Designing a nanobody against MOB-like protein phocein

A tryptophan in a long loop marks this site on the target, MOB-like protein phocein. The loop continues through hydrophobic residues, lysines and a proline, and beside it lies a helix rich in positive charge.

The target sequence is: MWRMDKTFHLCICIFRQFCLELNGLAVKLQSECHPDTCTQMTATEQWIFLCAAHKTPKECPAIDYTRHTLDGAACLLNSNKYFPSRVSIKESSVAKLGSVCRRIYRIFSHAYFHHRQIFDEYENETFLCHRFTKFVMKYNLMSKDNLIVPILEEEVQNSVSGESEA

The binder is a nanobody of 121 residues, which starts as: QLQLVETGGGLVKPGGSLRLSCVVSGFSVYDSWMAWVRQAPGKELEWVSSITEAGLAIYYEDSVKGRFTISTDNAKNTLYLQMSSLKPEDTAVYYCARVNDRRGTPLYDHWGQGTQVTVSS

Structure prediction before any mutation:
């Protein structure tokens, strides 16, 4: 019926499930991602991400960033203010979801670059990063330039002409 | 050619109100983590308020909480600080700044020129 409203509600339901599964990755990361050795939230070494859970921008240890970001996402999703279950979704709520997705994706980036064995084991079991990447692309929640963790792409040989890289 | 331009400062009596504007070109305010930072005469820079991308999180320094409101207008690519119940202690140059959420240092990577707010009888 109003495909836009139905699409947004489905999108929120899917995102809520991702947040639940991301708590599982966070638990695995605790075994290795310690505040005294992972003192910053980073992906590649030139990218230092600031935690938005504080009054002023703060460089939190990566595991603290992860917990703060997931807690904030859960709080947002349970808020009737931005994601009411019975009324139409505002455009501002879609933008807020995109912003949350961008910050959540940094958890995958950090795990991939700095805790690769944990990332690979969890990914091989759950395909969480792969599914999340497809989700944010499908709903245009993140730009492709920010999706820096490799995922399994289609390996079906389409056309060799499409593979000319310079 | 990133540019941030603050306007709206001036002289106001205690208890008065002002609205500061920061018009931005070269990047999207709505998609950025933005802050207002002030400097009183002879004092160090003091963080006042911040707003993260899409307005997802908004924070205030304790002394301005309940009196100041930060907001953005995506259509005008403008950051606002609505100030009410102004006190002489709010006298300062107010700067619009972007949080350096990609490298962390310096903490703010782009600044406006500032606008003077003077609260005096």
């Amino acid at each position: 019926m109003w495909r836009m409203d139905k699409t947004f509600h489905l999108c929120i339901c899917i995102f809520r499930q991702f947040c639940l599964e991301l708590n599982g990755l966070a638990v695995k990361l605790q075994s290795e991602c310690h505040p005294d050795t992972c003192t910053q939230m980073t992906a590649t070494e030139q990218w230092i991400f600031l935690c938005a859970a504080h009054k002023t921008p703060k460089e939190c240890p990566a595991i603290d960033y992860t917990r703060h970001t997931l807690d904030g996402a859960a709080c947002l999703l349970n808020s009737n203010k931005y994601f009411p279950s019975r009324v139409s979704i505002k455009e501002s709520s879609v933008a807020k979801l995109g912003s949350v997705c961008r910050r959540i994706y940094r958890i995958f980036s950090h795990a991939y670059f700095h805790h690769r064995q944990i990332f690979d084991e969890y990914e091989n079991e759950t395909f969480l990063c792969h599914r999340f990447t497809k989700f944010v692309m499908k709903y245009n929640l993140m730009s492709k330039d920010n999706l820096i963790v490799p995922i399994l792409e289609e390996e079906v040989q389409n056309s060799v002409s499409g593979e000319s890289e310079a | 050619q990133l540019q941030l331009v603050e306007t709206g400062g001036g002289l106001v009596k205690p208890g008065g109100s002002l609205r500061l504007s920061c018009v931005v070109s070269g990047f999207s305010v709505y998609d950025s983590w933005m802050a207002w930072v002030r400097q009183a005469p002879g004092k160090e820079l003091e963080w006042v308020s911040s707003i993260t991308e899409a307005g997802l999180a908004i924070y205030y320094e304790d002394s301005v909480k309940g009196r100041f409101t930060i907001s953005t207008d995506n259509a005008k690519n403008t950051l606002y600080l609505q100030m009410s119940s102004l006190k002489p202690e709010d006298t300062a140059v107010y700067y619009c700044a972007r949080v350096n959420d990609r490298r962390g240092t310096p903490l703010y990577d782009h600044w406006g020129q500032g606008t003077q707010v003077t609260v005096s009888s």

Numbering runs sequentially along each chain and follows no antibody scheme. All structures and binding effects here come from computation rather than measurement.

At the start, the binder's CDR2 spans the target's helix and loop, CDR3 runs along the loop, and CDR1 and the framework add further contacts. Each mutant is compared with the parent sequence, meaning the best design so far.

1. With S50D, the binder likely ranks below the parent sequence. In CDR2, S50 hydrogen-bonds to the backbone of target K55, whereas aspartate only grazes target K55, T56 and P57. Trading a bonded hydroxyl for a poorly paired charge probably costs more than a new bond between binder E53 and target S99 returns. Serine stays.

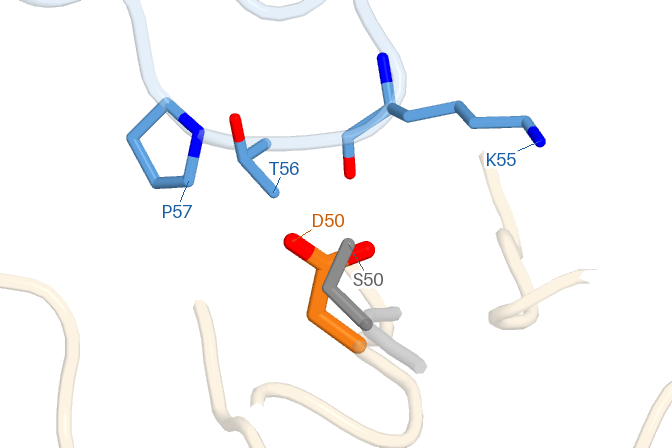
S50D beside target K55, T56 and P57, with the old side chain gray, the new one orange and target residues blue. Dashes in these pictures mark polar contacts in a single prediction; the text goes by what most predictions agree on, which may be fewer bonds.

2. When Y30W is introduced into the parent sequence, predicted binding holds steady. This CDR1 tyrosine rests on target A95, and the larger tryptophan also reaches target S92. The extra contact seems to add little, and the change is not kept.

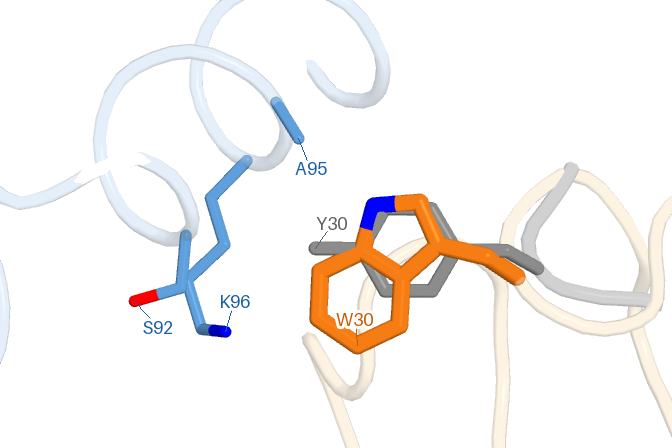
Y30W near target S92, A95 and K96.

3. The expected effect of D101M on affinity is detrimental. In CDR3, D101 forms salt bridges with target R103 and R106 and hydrogen-bonds to the backbone of target L50. Methionine replaces these with a backbone bond to target I48, while binder R102 loses its own bond to that residue. Other contacts shift too, but the lost charge pairing is the likeliest cause. Aspartate stays.

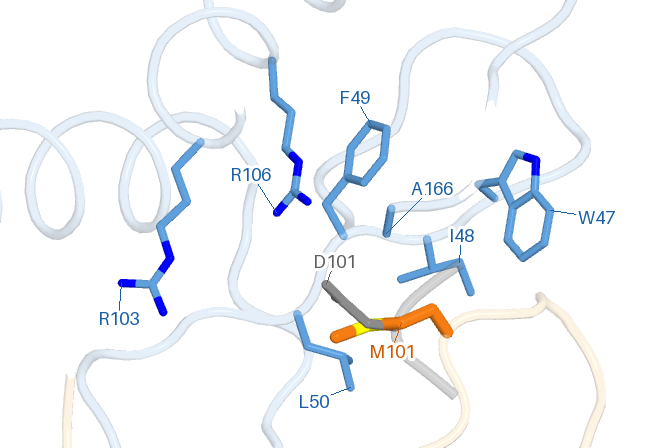
D101M with target I48, L50, R103 and R106.

4. Next to the parent sequence, the V99L/R103P/T105R/Y108L mutant is predicted to bind far worse. Among these CDR3 residues, only V99 has a firm contact in the parent, against target P57. The mutant cannot be placed reliably on the target, so contacts offer no explanation. Proline might distort CDR3, but no single change can be blamed, and all are dropped.

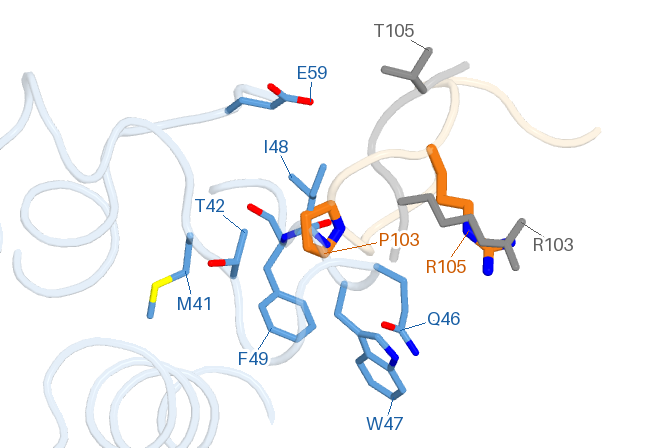
R103P and T105R laid onto the parent's pose, near target Q46, W47, I48 and E59.

5. With L107P, the binder likely ranks above the parent sequence. Leucine at this CDR3 position lies against target P57, while proline makes no lasting contact, so the contacts do not explain the gain. Proline restricts the backbone and may favor a loop shape suited to the site. The change is carried forward.

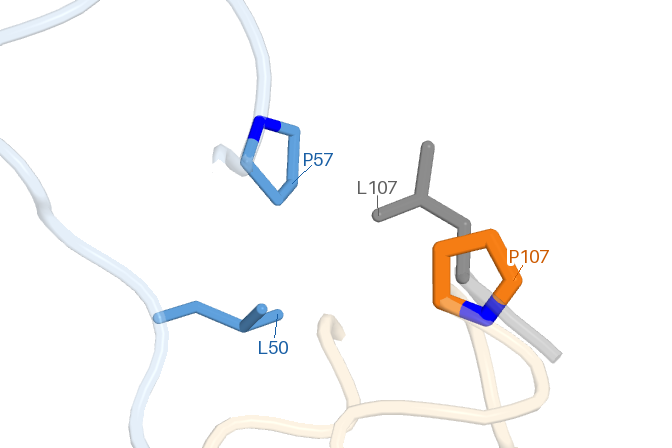
L107P near target L50 and P57.

6. When D101Y enters the parent sequence, modelled binding declines sharply. Tyrosine lies against target I48, L50 and E59 and hydrogen-bonds to the last, but gives up the salt bridges to target R103 and R106. Binder R103 gains contacts, while binder R102 again loses its backbone bond to target I48. Both neutral replacements fare poorly, suggesting that negative charge matters more here than added surface. Aspartate stays.

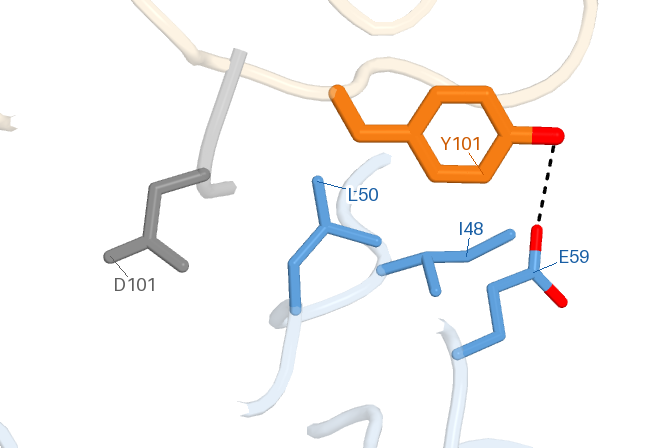
D101Y with target I48, L50 and E59, the old binder laid onto the new pose.

7. No effect on affinity is expected from D31E. Neither acid makes a persistent target contact from this CDR1 position, so the longer side chain apparently finds nothing new to reach. The parent sequence stands.

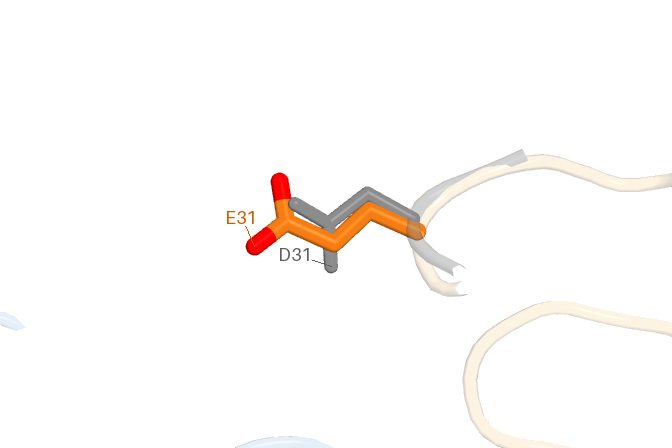
D31E, with no target residue close enough to be drawn.

8. Next to the parent sequence, the Y30F mutant is predicted to bind about equally well. Phenylalanine keeps the CDR1 contact with target A95, which suggests that the tyrosine hydroxyl contributes little. Tyrosine is retained.

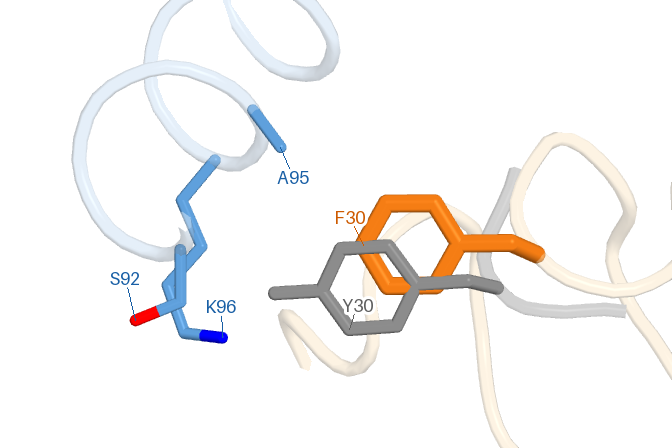
Y30F near target S92, A95 and K96.

9. With G55E/V99L/R102G/R103P, the binder likely ranks far below the parent sequence. In the parent, G55 of CDR2 brushes target K96. In CDR3, V99 meets target P57, R102 engages target W47, I48 and N146, and R103 skims target Q46 and I48. No dependable bound arrangement emerges for the mutant. It shares V99L/R103P with mutant 4, which casts suspicion on that pair without isolating either. The set is discarded.

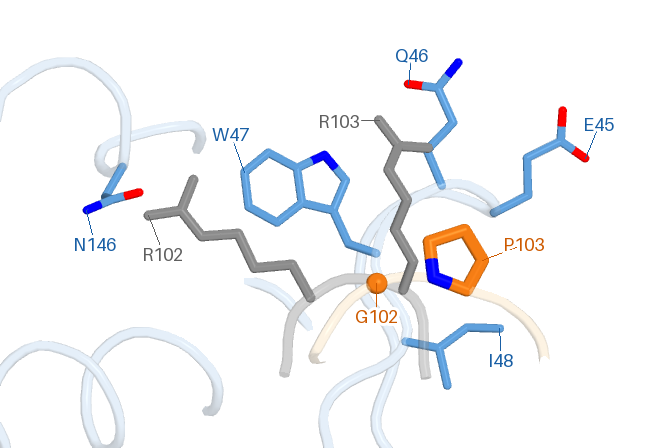
R102G and R103P laid onto the parent's pose, near target Q46, W47, I48 and N146.

10. When R102G alone is introduced into the parent sequence, predicted binding improves greatly. The binder loses arginine's packing against target W47 and its hydrogen bond to target N146, keeping only the backbone bond to target I48. Lost contacts cannot account for a gain by themselves. Perhaps the bulky, charged end of arginine is costly to accommodate, or glycine lets CDR3 settle more comfortably. The change is carried forward.

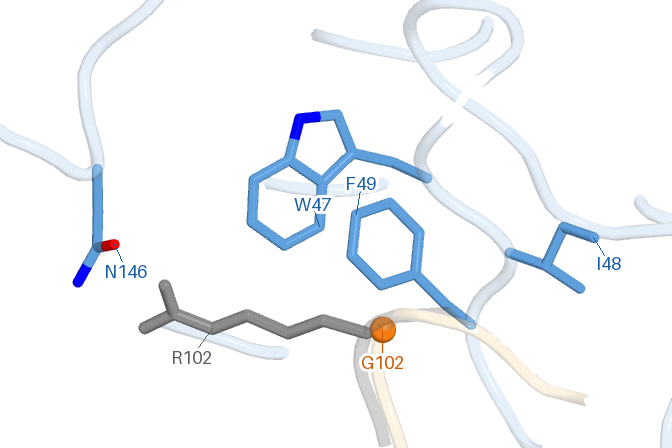
R102G with target W47, I48, F49 and N146.

11. The computed effect of G55E on affinity is about neutral. Glycine and glutamate both make only glancing contact from CDR2 with target Y82 and K96, and no salt bridge forms. Glycine stays. Since neither G55E nor R102G is harmful alone, the case against the rest of mutant 9 grows, although the changes could interact.

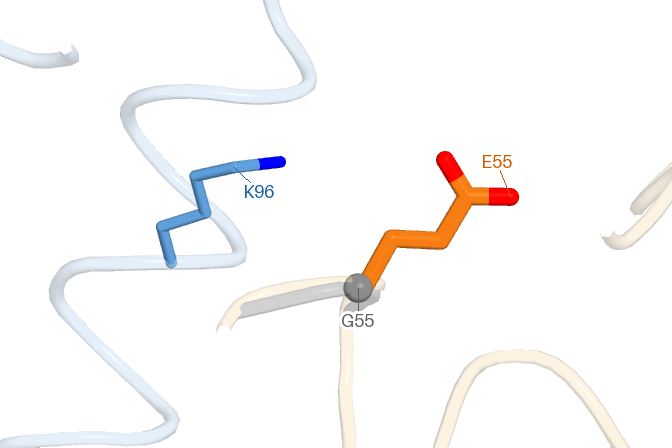
G55E near target K96.

12. Next to the current parent sequence, the Y30W mutant is expected to bind about equally well. Tryptophan again adds target S92 to the contact with target A95. The intervening CDR3 changes seem not to alter this CDR1 position's tolerance of different rings, and tyrosine remains.

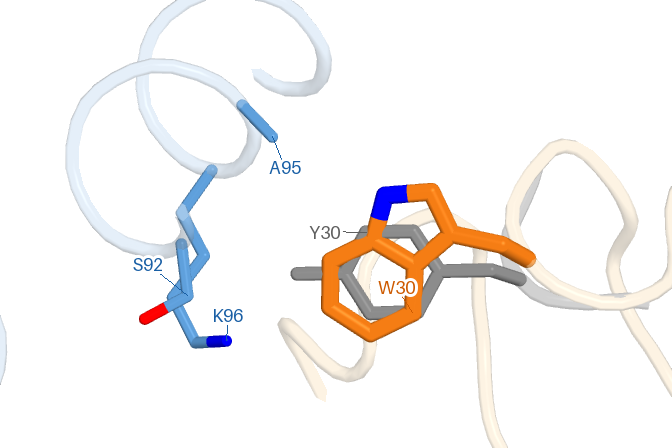
Y30W beside target S92, A95 and K96.

13. With S28N/V99I/G102K/T105Y, the binder likely ranks above the parent sequence. Position 28 in CDR1 has no stable contact before or after, and I99 in CDR3 rests on target P57 as valine does. Binder K102 keeps the backbone bond to target I48 and lays its chain against target W47 and F49, though its charge sits near that of target R106. Where binder T105 only hydrogen-bonds to target E59, Y105 covers target L50, P57 and E59 and hydrogen-bonds to the latter two. Elsewhere, binder D101 and G104 gain backbone-to-backbone bonds with target L50 and I48, respectively, and binder P107 now meets target P57. Binder W33, however, loses its packing with target L50, C51 and R103. A closer fit between CDR3 and the target loop plausibly explains the gain, but no change can be credited alone. All four are carried forward.

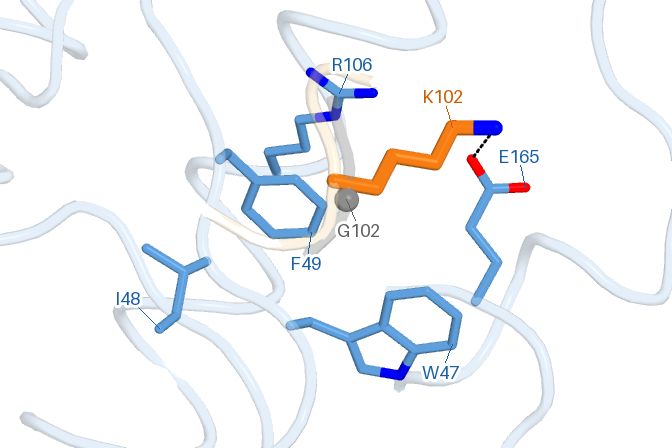
G102K with target W47, I48, F49 and R106.

14. When K102Y is introduced into the parent sequence, predicted binding falls steeply. Tyrosine keeps the CDR3 contacts with target W47, F49 and I48 and removes the like charge near target R106. Binder E53 even gains a salt bridge to target R102, while binder Y105 loses its backbone hydrogen bond to target E59. These contacts hardly explain so large a drop. A rigid ring may fit less easily than a slender, flexible chain. Lysine stays.

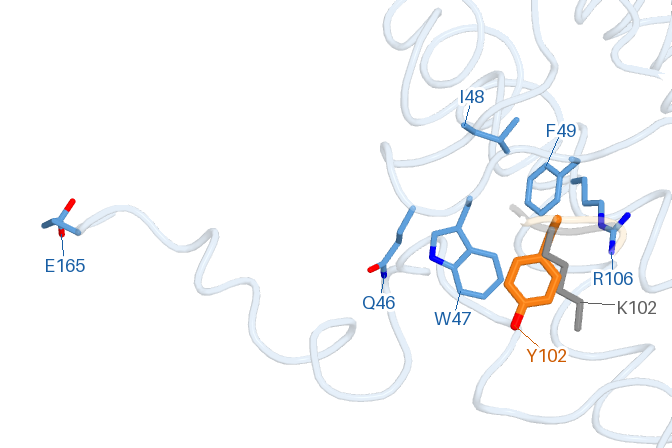
K102Y with target W47, I48, F49 and R106.

15. The expected effect of T52V/A54L/Y59S/G104I on affinity is severely detrimental. In the parent's CDR2, T52 lightly touches target A52, A54 nestles against target A95 and K96, and Y59 lies along target H54 and K55 while bonding to the backbone of target A52. In CDR3, G104 bonds to the backbone of target I48. The mutant has no trustworthy bound structure. Crowding at binder positions 54 and 104, or loss of the ring at 59, could be responsible. None of the changes is kept.

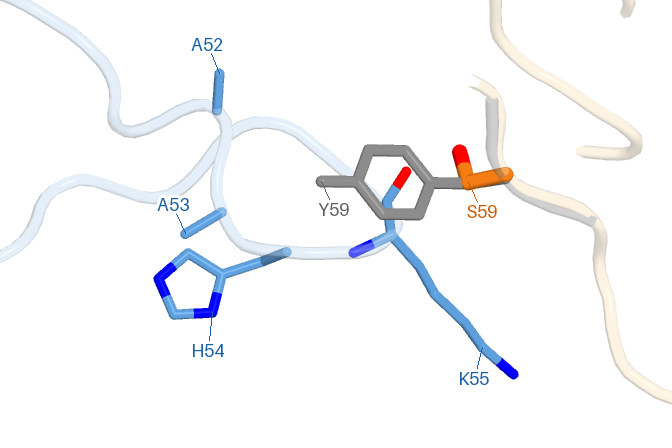
Y59S laid onto the parent's pose, near target A52, A53, H54 and K55.

The best design overall is mutant 13, which differs from the start by S28N/V99I/R102K/T105Y/L107P and is predicted to bind far better.

Its sequence is: QLQLVETGGGLVKPGGSLRLSCVVSGFNVYDSWMAWVRQAPGKELEWVSSITEAGLAIYYEDSVKGRFTISTDNAKNTLYLQMSSLKPEDTAVYYCARINDKRGYPPYDHWGQGTQVTVSS

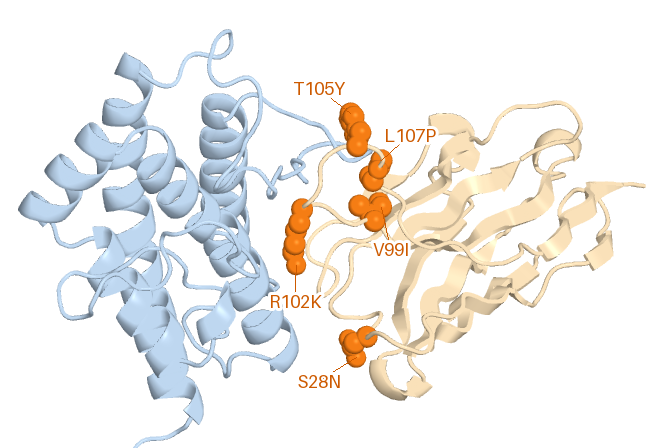
The whole final complex, with the target pale blue, the binder pale orange and side chains that differ from the start as orange spheres.

The predictions favor a binder that meets this target's positive charges with acids and follows its loop closely. The clearest preference is for aspartate at binder position 101, facing target R103 and R106. Binder E53 and D62 also pair with target R103 and K55, respectively, though neither is varied here. An acid does not suit every position near a lysine: the binder does better with serine at 50 and gains nothing from glutamate at 55.

In CDR3, the favored design bonds to target I48 through the backbone of residues 102 to 104. It surrounds target P57 with a branched hydrophobic residue at 99, tyrosine at 105 and proline at 107, of which only the proline is tested alone. At binder position 102, glycine is preferred to arginine and lysine to tyrosine. Binder W33, W47, A54, L56 and Y59 supply further packing, while position 30 accepts any of the aromatic residues tried.

The predictions argue against removing the binder's charge at 101, adding an acid at 50 or placing a bulky end group at 102. With less certainty about the individual changes, they also disfavor combinations containing V99L/R103P, and enlarging binder positions 54 and 104 while removing the ring at 59.